The target is a DUF7793 domain-containing protein from Cytophagales.

Target sequence: MKFRENEYTTMFVENGILHFYYKEVDVIDLNVAKICVSERLEFSENNEYPCLVDSAKTHNITKEARDYFAKEGNELITANAILVRSSVFKMIVNFFIQINKPAKPTKMFTNKDQALLWLEQFKN

Starting minibinder: VSPDFLDRLIRALARLSGSDGRILARLRAMYRAIADDDERREFISIARRLYDFLRDGRNDFSPFAF

Predicted structure:
Amino acid sequence: MKFRENEYTTMFVENGILHFYYKEVDVIDLNVAKICVSERLEFSENNEYPCLVDSAKTHNITKEARDYFAKEGNELITANAILVRSSVFKMIVNFFIQINKPAKPTKMFTNKDQALLWLEQFKN
Amino acid sequence: VSPDFLDRLIRALARLSGSDGRILARLRAMYRAIADDDERREFISIARRLYDFLRDGRNDFSPFAF
Repeated sequence: MKFRENEYTTMFVENGILHFYYKEVDVIDLNVAKICVSERLEFSENNEYPCLVDSAKTHNITKEARDYFAKEGNELITANAILVRSSVFKMIVNFFIQINKPAKPTKMFTNKDQALLWLEQFKN
Repeated sequence: VSPDFLDRLIRALARLSGSDGRILARLRAMYRAIADDDERREFISIARRLYDFLRDGRNDFSPFAF
């Protein structure tokens, strides 16, 4: 199993799914966001993966970093399953995703096993 | 937050999403199903942020979009 770890993230591929876990850092600004995306793209070695994103530890992200993740952060991803802590957030955001569908399949989960099961359909 | 403010927020959010009466009814049902006061406050907070997000024409629902 291949790993990459930096100051901000841990990532690995397991069973054809890219696992992308954010560490707890004080602030994610634009420079950090560029590092995170660049490291993931290099790690992917030009392969597309469904992605499991664990965002539970992130809480101080600048507007510029958020915009960067939203645009450049989708390269080489077939789908996004996003782990969130809030069931209320999951409920509302998933409802609006059904109405305002993003460019890549995206869904919020509070349960990791359900997220992994959902991602199975997006494997190459 | 007053009941009138909540109702106006939900109506505004539904209008941005296409003025579908089913969207309005669904949002009301979601709120009514929440028993916990902290979760109800969270619903309102998220709804306000979603309104701004959708008003700006965005649909990039990343974990960091808002």

All structures here are computed, and every change in binding reflects how a model judges a variant's predicted interface, with nothing measured.

The first step changes R to M at position 26, in the binder's second helix, and is predicted to weaken binding. Methionine lies against target F95 as arginine does, but elsewhere binder F43 loses target M91 and binder F61 loses target V93. A more hydrophobic side chain brings no evident benefit here, and the starting design remains the parent sequence.

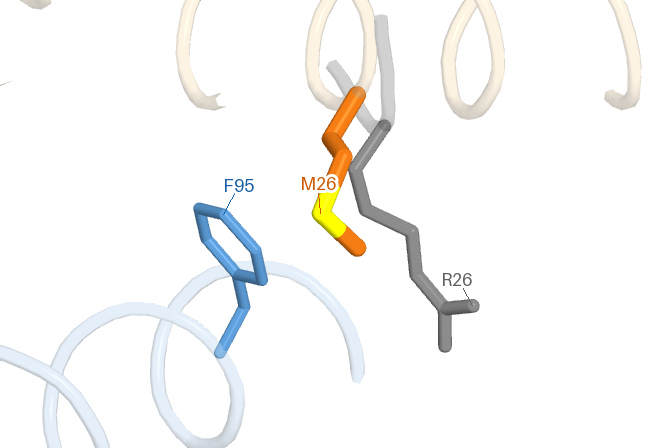
R to M at position 26 beside target F95, with the old side chain in gray, the new one in orange and target residues in blue. Throughout, dashed lines are the polar contacts of just the one model drawn; the text counts only contacts that most of the models share.

Changing L to T at position 13, in the first helix, is disfavored by the calculation. Both residues touch target F96, but the smaller, more polar threonine probably covers the ring less well. Binder A65 gains a backbone hydrogen bond to target R66, while binder D60 leaves target A70.

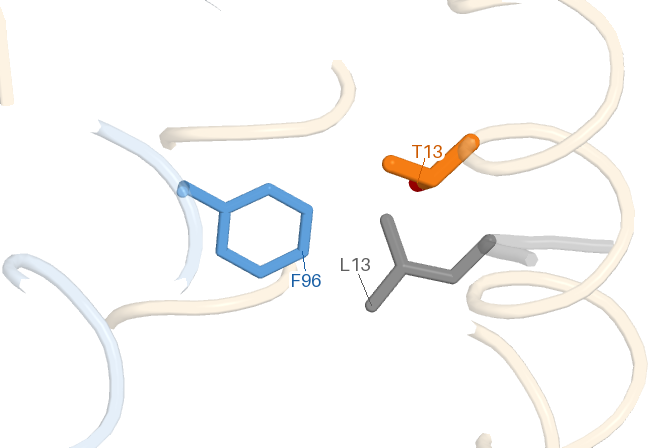
L to T at position 13, with target F96.

The next step, L to F at position 27 in the second helix, is expected to reduce affinity. Phenylalanine meets the same target residues as leucine, F95 and F96, so the contacts do not explain the result. The rigid ring may simply fit less comfortably.

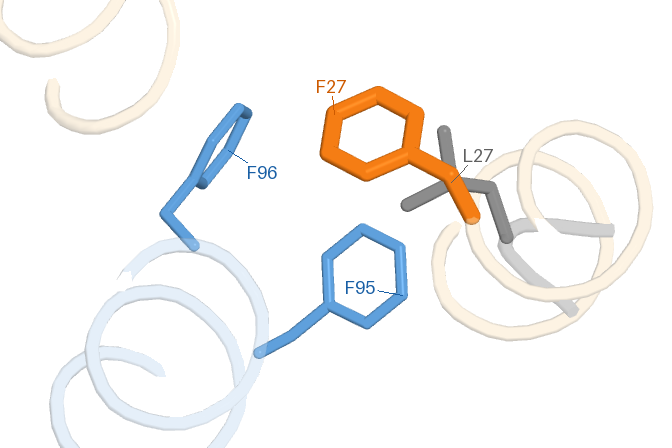
L to F at position 27, with target F95 and F96.

With N to E at loop position 59, binding is predicted to weaken. Asparagine rests against target N100 and hydrogen-bonds to the backbone of target K101, whereas glutamate only grazes K101. Losing these interactions is the likely cost.

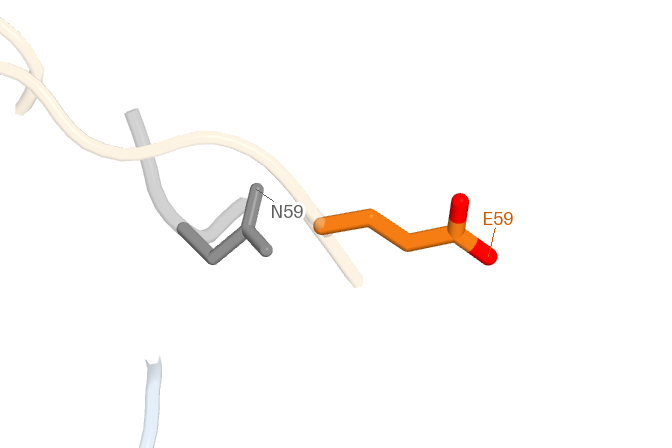
N to E at position 59, with the old binder overlaid on the new pose and no target residue near enough to draw.

Combining L to M at position 27, I to Y at loop position 34 and L to A at position 50 in the third helix is strongly disfavored by the calculation. The model can no longer place the binder reliably. The original residues cover a hydrophobic stretch of the target, with L27 on F95 and F96, I34 on M91, and L50 on I92 and F96. No single edit can be blamed.

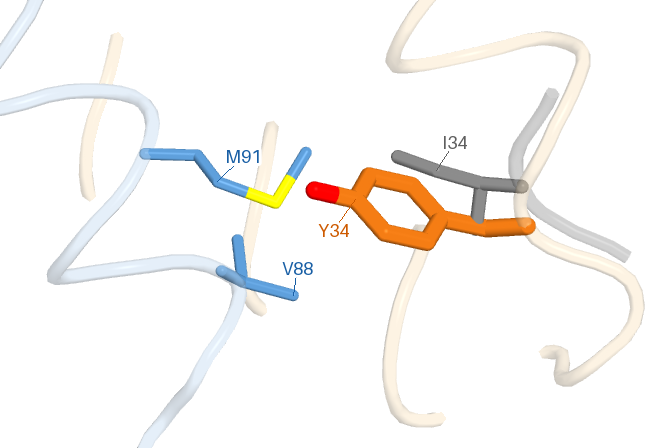
I to Y at position 34, with target V88 and M91.

A step with L to Q at position 13, R to S at position 26 and A to N at position 65, in the fourth helix, is expected to reduce affinity. The binder shifts. Glutamine gives up leucine's contact with target F96, serine retains target F95, and asparagine reaches target R66 and A70, where alanine only brushes R66. The loss at F96 fits a preference for a hydrophobic residue at position 13, though the effects are not separable.

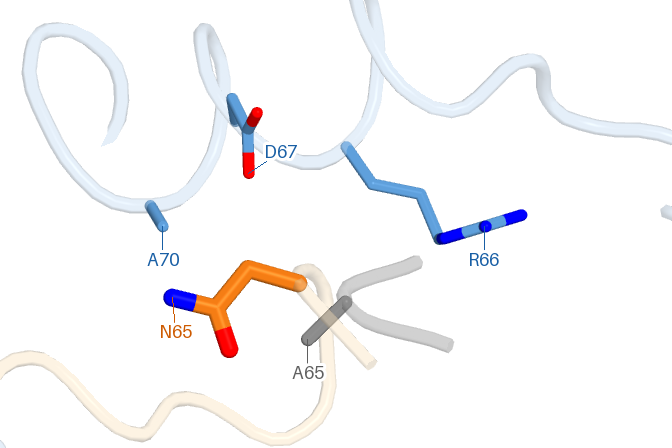
A to N at position 65, with target R66, D67 and A70.

On its own, I to S at position 34 is predicted to weaken binding greatly. Isoleucine sits against target M91, and with serine no dependable binding arrangement emerges. A small hydroxyl side chain presumably cannot replace this hydrophobic packing, which may also help to position the loop.

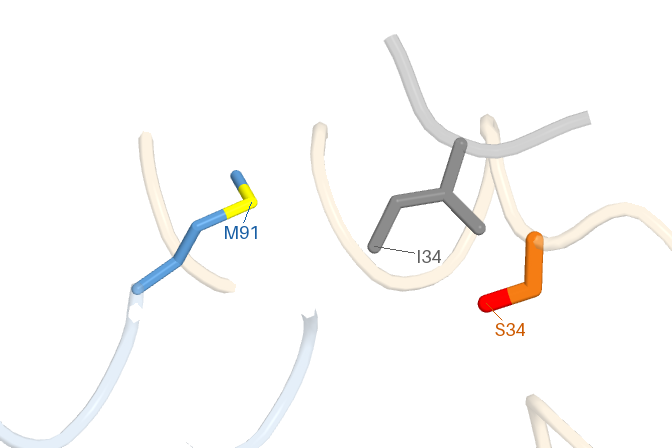
I to S at position 34, with target M91.

The calculation strongly disfavors M to T at position 30, in the second helix, together with P to K at position 63 and F to Y at position 64, in the fourth. In the parent sequence, M30 covers target M91 and F95, P63 touches target I82, and F64 nestles among target Y22, S55, I61 and F69. Each edit adds polarity to a largely nonpolar contact, a plausible reason why the variant's placement is uncertain.

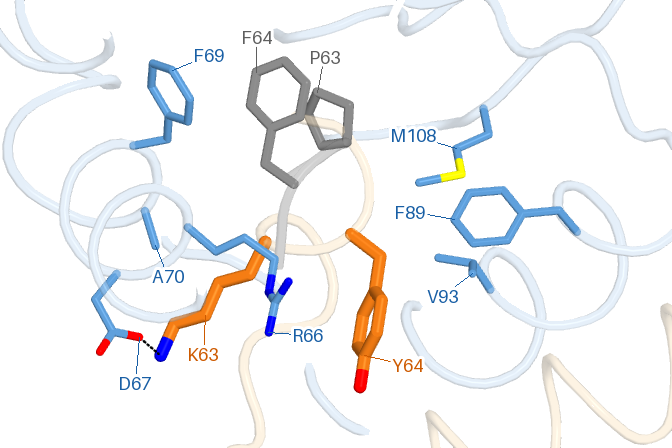
F to Y at position 64 and P to K at position 63, with target residues including R66, F69 and F89.

Bringing together L to F at position 27, R to H at loop position 58 and F to E at position 61, in the fourth helix, is expected to reduce affinity sharply. The binder moves, and position 27 keeps target F95 but loses F96. Histidine replaces arginine's salt bridge to target D67 with a hydrogen bond. Binder F61 fills a site formed by target V93, F96, I97, N100 and P102, whereas glutamate only skims A70, P102 and A103. Emptying that mostly hydrophobic site is probably costly, although this edit is not isolated.

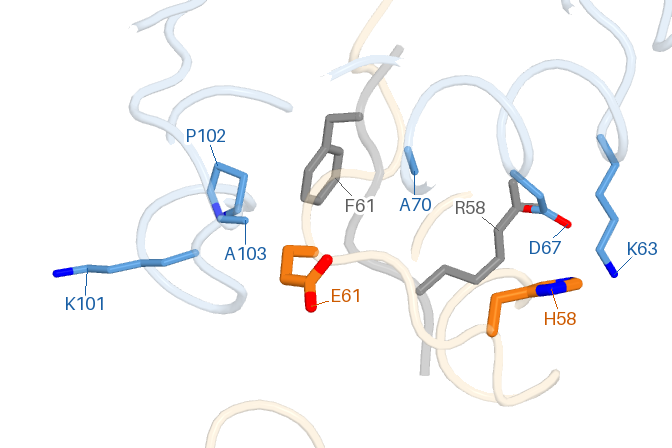
F to E at position 61 and R to H at position 58, with the old binder overlaid on the new pose and target residues including D67, A70 and P102.

Taken alone, R to H at position 58 is predicted to strengthen binding. In place of the salt bridge, histidine hydrogen-bonds to target D67 and lies against both D67 and A70. Binder D60 gains a hydrogen bond to target N74, and binder D56 pairs with target K63, though it also approaches the like-charged D67. The compact ring may let this loop settle more closely, and it is unlikely to explain the preceding loss by itself. This variant becomes the parent sequence.

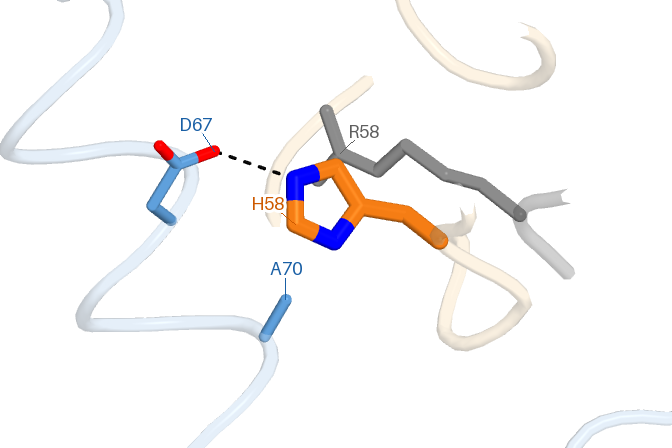
R to H at position 58, with target D67 and A70.

Substituting I to N at position 23, in the second helix, is disfavored by the calculation. Asparagine still touches target F95 and I99, but a polar amide is probably a poorer partner than isoleucine for these nonpolar side chains.

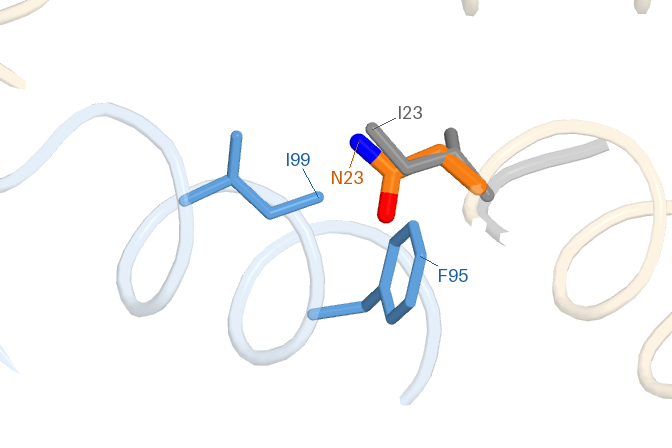
I to N at position 23, with target F95 and I99.

Applied to the new parent sequence, L to F at position 27 is predicted to weaken binding substantially. The ring keeps target F95 and F96 and adds I92, but binder L50 loses I92 and the salt bridge from binder D56 to target K63 disappears. The larger residue appears to displace a neighbor, which suggests that leucine already fills the available space.

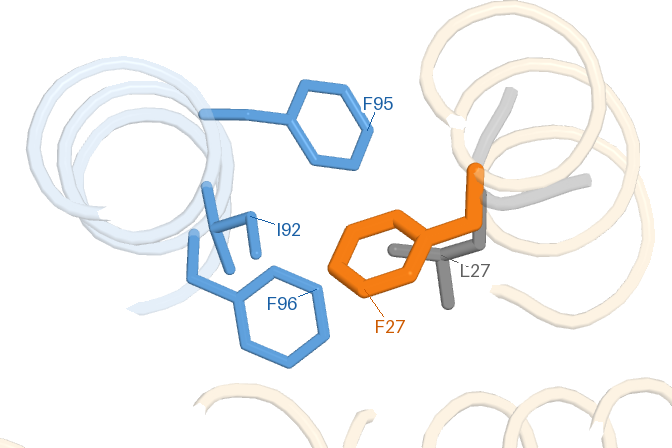
L to F at position 27, with target I92, F95 and F96.

A large drop in affinity is expected from M to L at position 30, I to Y at position 46 in the third helix, and A to S at position 65. The model finds no convincing complex. In the parent sequence, M30 contacts target M91 and F95, I46 sits among target V88, F89 and I92, and A65 now touches target F89. Tyrosine may be too bulky for its site, but the other edits could contribute.

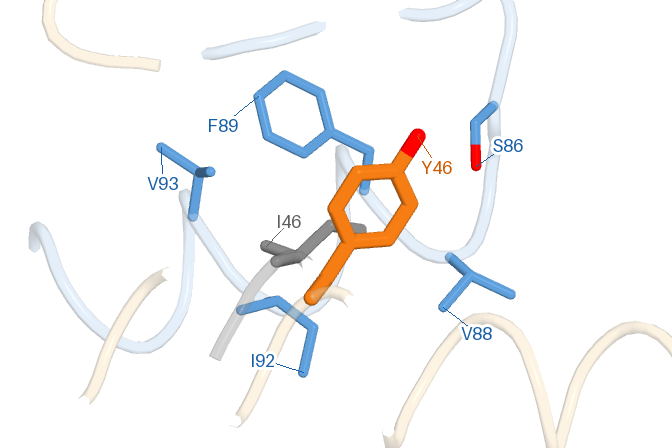
I to Y at position 46, with target residues including V88, F89 and I92.

The step combining R to V at position 26, I to L at position 46 and N to Y at position 59 is also strongly disfavored by the calculation. The binder's position becomes unreliable. Before the edits, R26 lies on target F95 and I46 on target V88, F89 and I92, while N59 now only brushes target N100 and P102. These contacts do not reveal which edit matters most.

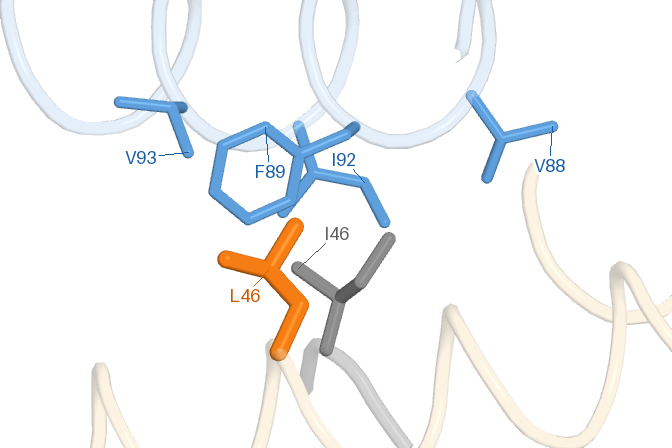
I to L at position 46, with target V88, F89, I92 and V93.

With S to A at position 17 in the first helix, L to Y at position 27 and D to T at loop position 60, predicted binding is much weaker. Positions 17 and 27 both lose target F96, as does binder L13; alanine only grazes target I99, and tyrosine keeps F95. Threonine retains target A70 and adds P102 and A103, but lacks aspartate's hydrogen bond to N74. Uncovering F96 is a plausible cause, and would fit the earlier difficulty with a ring at position 27.

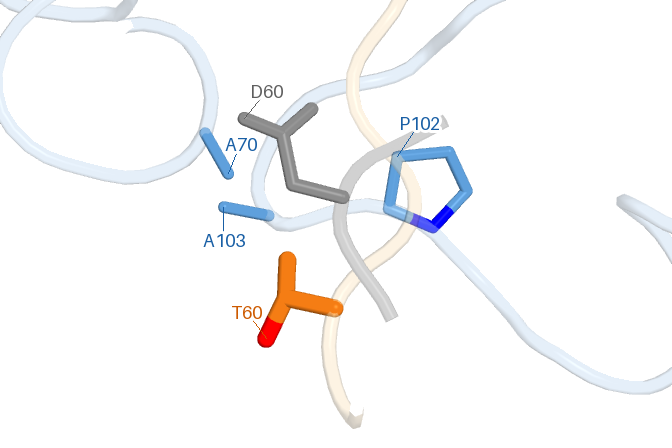
D to T at position 60, with the old binder overlaid on the new pose and target A70, P102 and A103.

Changing F to Q at position 64 is expected to reduce affinity. In the current parent sequence, this phenylalanine makes only glancing contact with target R66, whereas glutamine reaches target Y22 and F69. The added contact does not explain the outcome, though the accompanying loss of the hydrogen bond from binder D60 to target N74 may contribute.

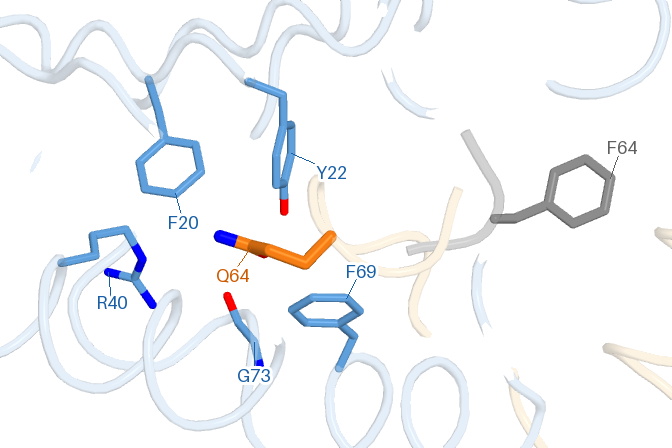
F to Q at position 64, with the old binder overlaid on the new pose and target residues including Y22 and F69.

The calculation strongly disfavors the combination of L to F at position 27, F to R at position 43 in the third helix, and F to L at position 66, the binder's terminal residue. No trustworthy arrangement results. Binder F66 only skims target T58 and I61, but binder F43 lies on target V88 and I92, an unpromising place for a charge. The edit at position 27 is also costly by itself, so the other two cannot be judged separately.

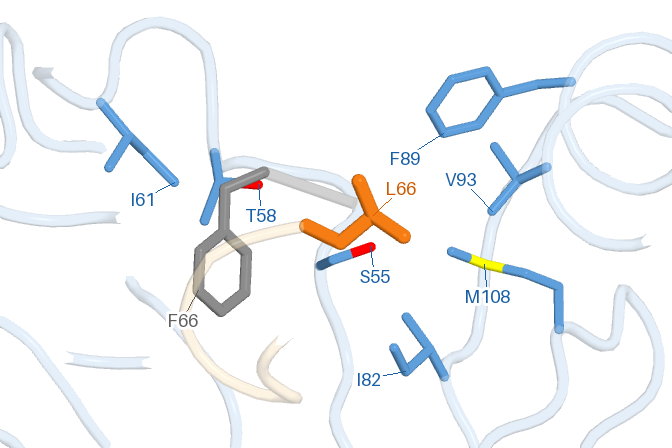
F to L at position 66, with target residues including T58, I61 and F89.

Together, S to L at position 62 in the fourth helix, P to V at position 63 and F to M at position 66 are predicted to strengthen binding. The original residues touch the target lightly or inconsistently. Now leucine rests on target V53 and I82, valine on target R66 and F69, and methionine on target Y22, I61 and F69. Binder D56 loses both its salt bridge and its like-charge encounter, and binder H58 loses its hydrogen bond. Better hydrophobic packing probably outweighs the lost polar bonds, though the credit belongs to the set. All three edits enter the parent sequence.

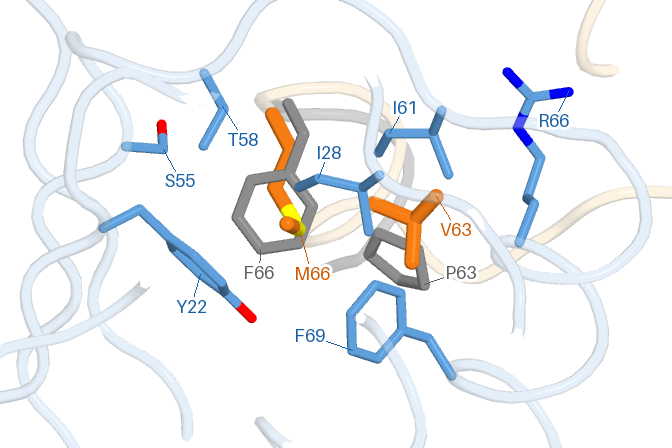
F to M at position 66 and P to V at position 63, with target residues including Y22, I61, R66 and F69.

A step with I to Y at position 46, N to S at position 59 and F to Y at position 64 is expected to reduce affinity markedly. Position 46 keeps target F89 but trades V88 and I92 for S86. Position 64, now against target F89 and V93, loses V93, while position 59 has little contact either way. Binder L27, I34 and L54 also lose hydrophobic partners, suggesting that the larger side chains disturb packing more widely. The parent sequence is retained.

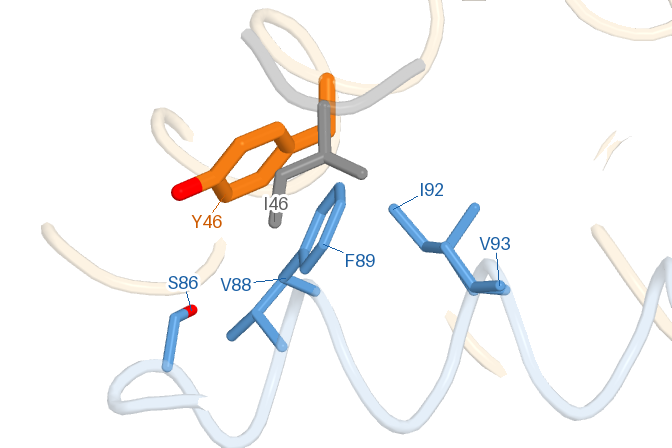
I to Y at position 46, with target residues including S86, V88, F89 and I92.

The best design carries R to H at position 58, S to L at 62, P to V at 63 and F to M at 66. Its interface is modelled with confidence, and it is predicted to bind much more strongly than the starting design.

Final sequence: VSPDFLDRLIRALARLSGSDGRILARLRAMYRAIADDDERREFISIARRLYDFLRDGHNDFLVFAM

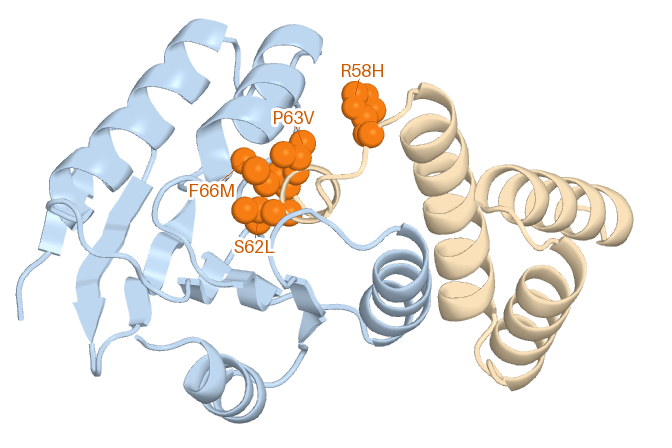
The final complex, with the target in pale blue, the binder in pale orange and side chains that differ from the start as orange spheres.

The predictions favor a binder that covers the target's hydrophobic helical surface from V88 to I99 with closely fitting nonpolar side chains. Single edits support leucine at binder positions 13 and 27, against target F96, isoleucine at 23, against target F95 and I99, and isoleucine at 34, against target V88 and M91. Arginine is preferred to methionine at 26. Binder M30, F43, I46, L50 and F61 complete this surface and appear worth keeping, although they are changed only in combinations.

Toward the binder's end, the calculation favors histidine at 58, near target D67 and A70, phenylalanine at 64, and leucine, valine and methionine together at 62, 63 and 66, reaching target V53, I82, F69, Y22 and I61. It disfavors polar replacements at the hydrophobic contacts, glutamate at 59 and phenylalanine at 27, and the combined edits suggest caution with tyrosine at 27, 46 or 64. Overall, the predictions favor filling loosely occupied sites while preserving the size and shape of side chains that already fit.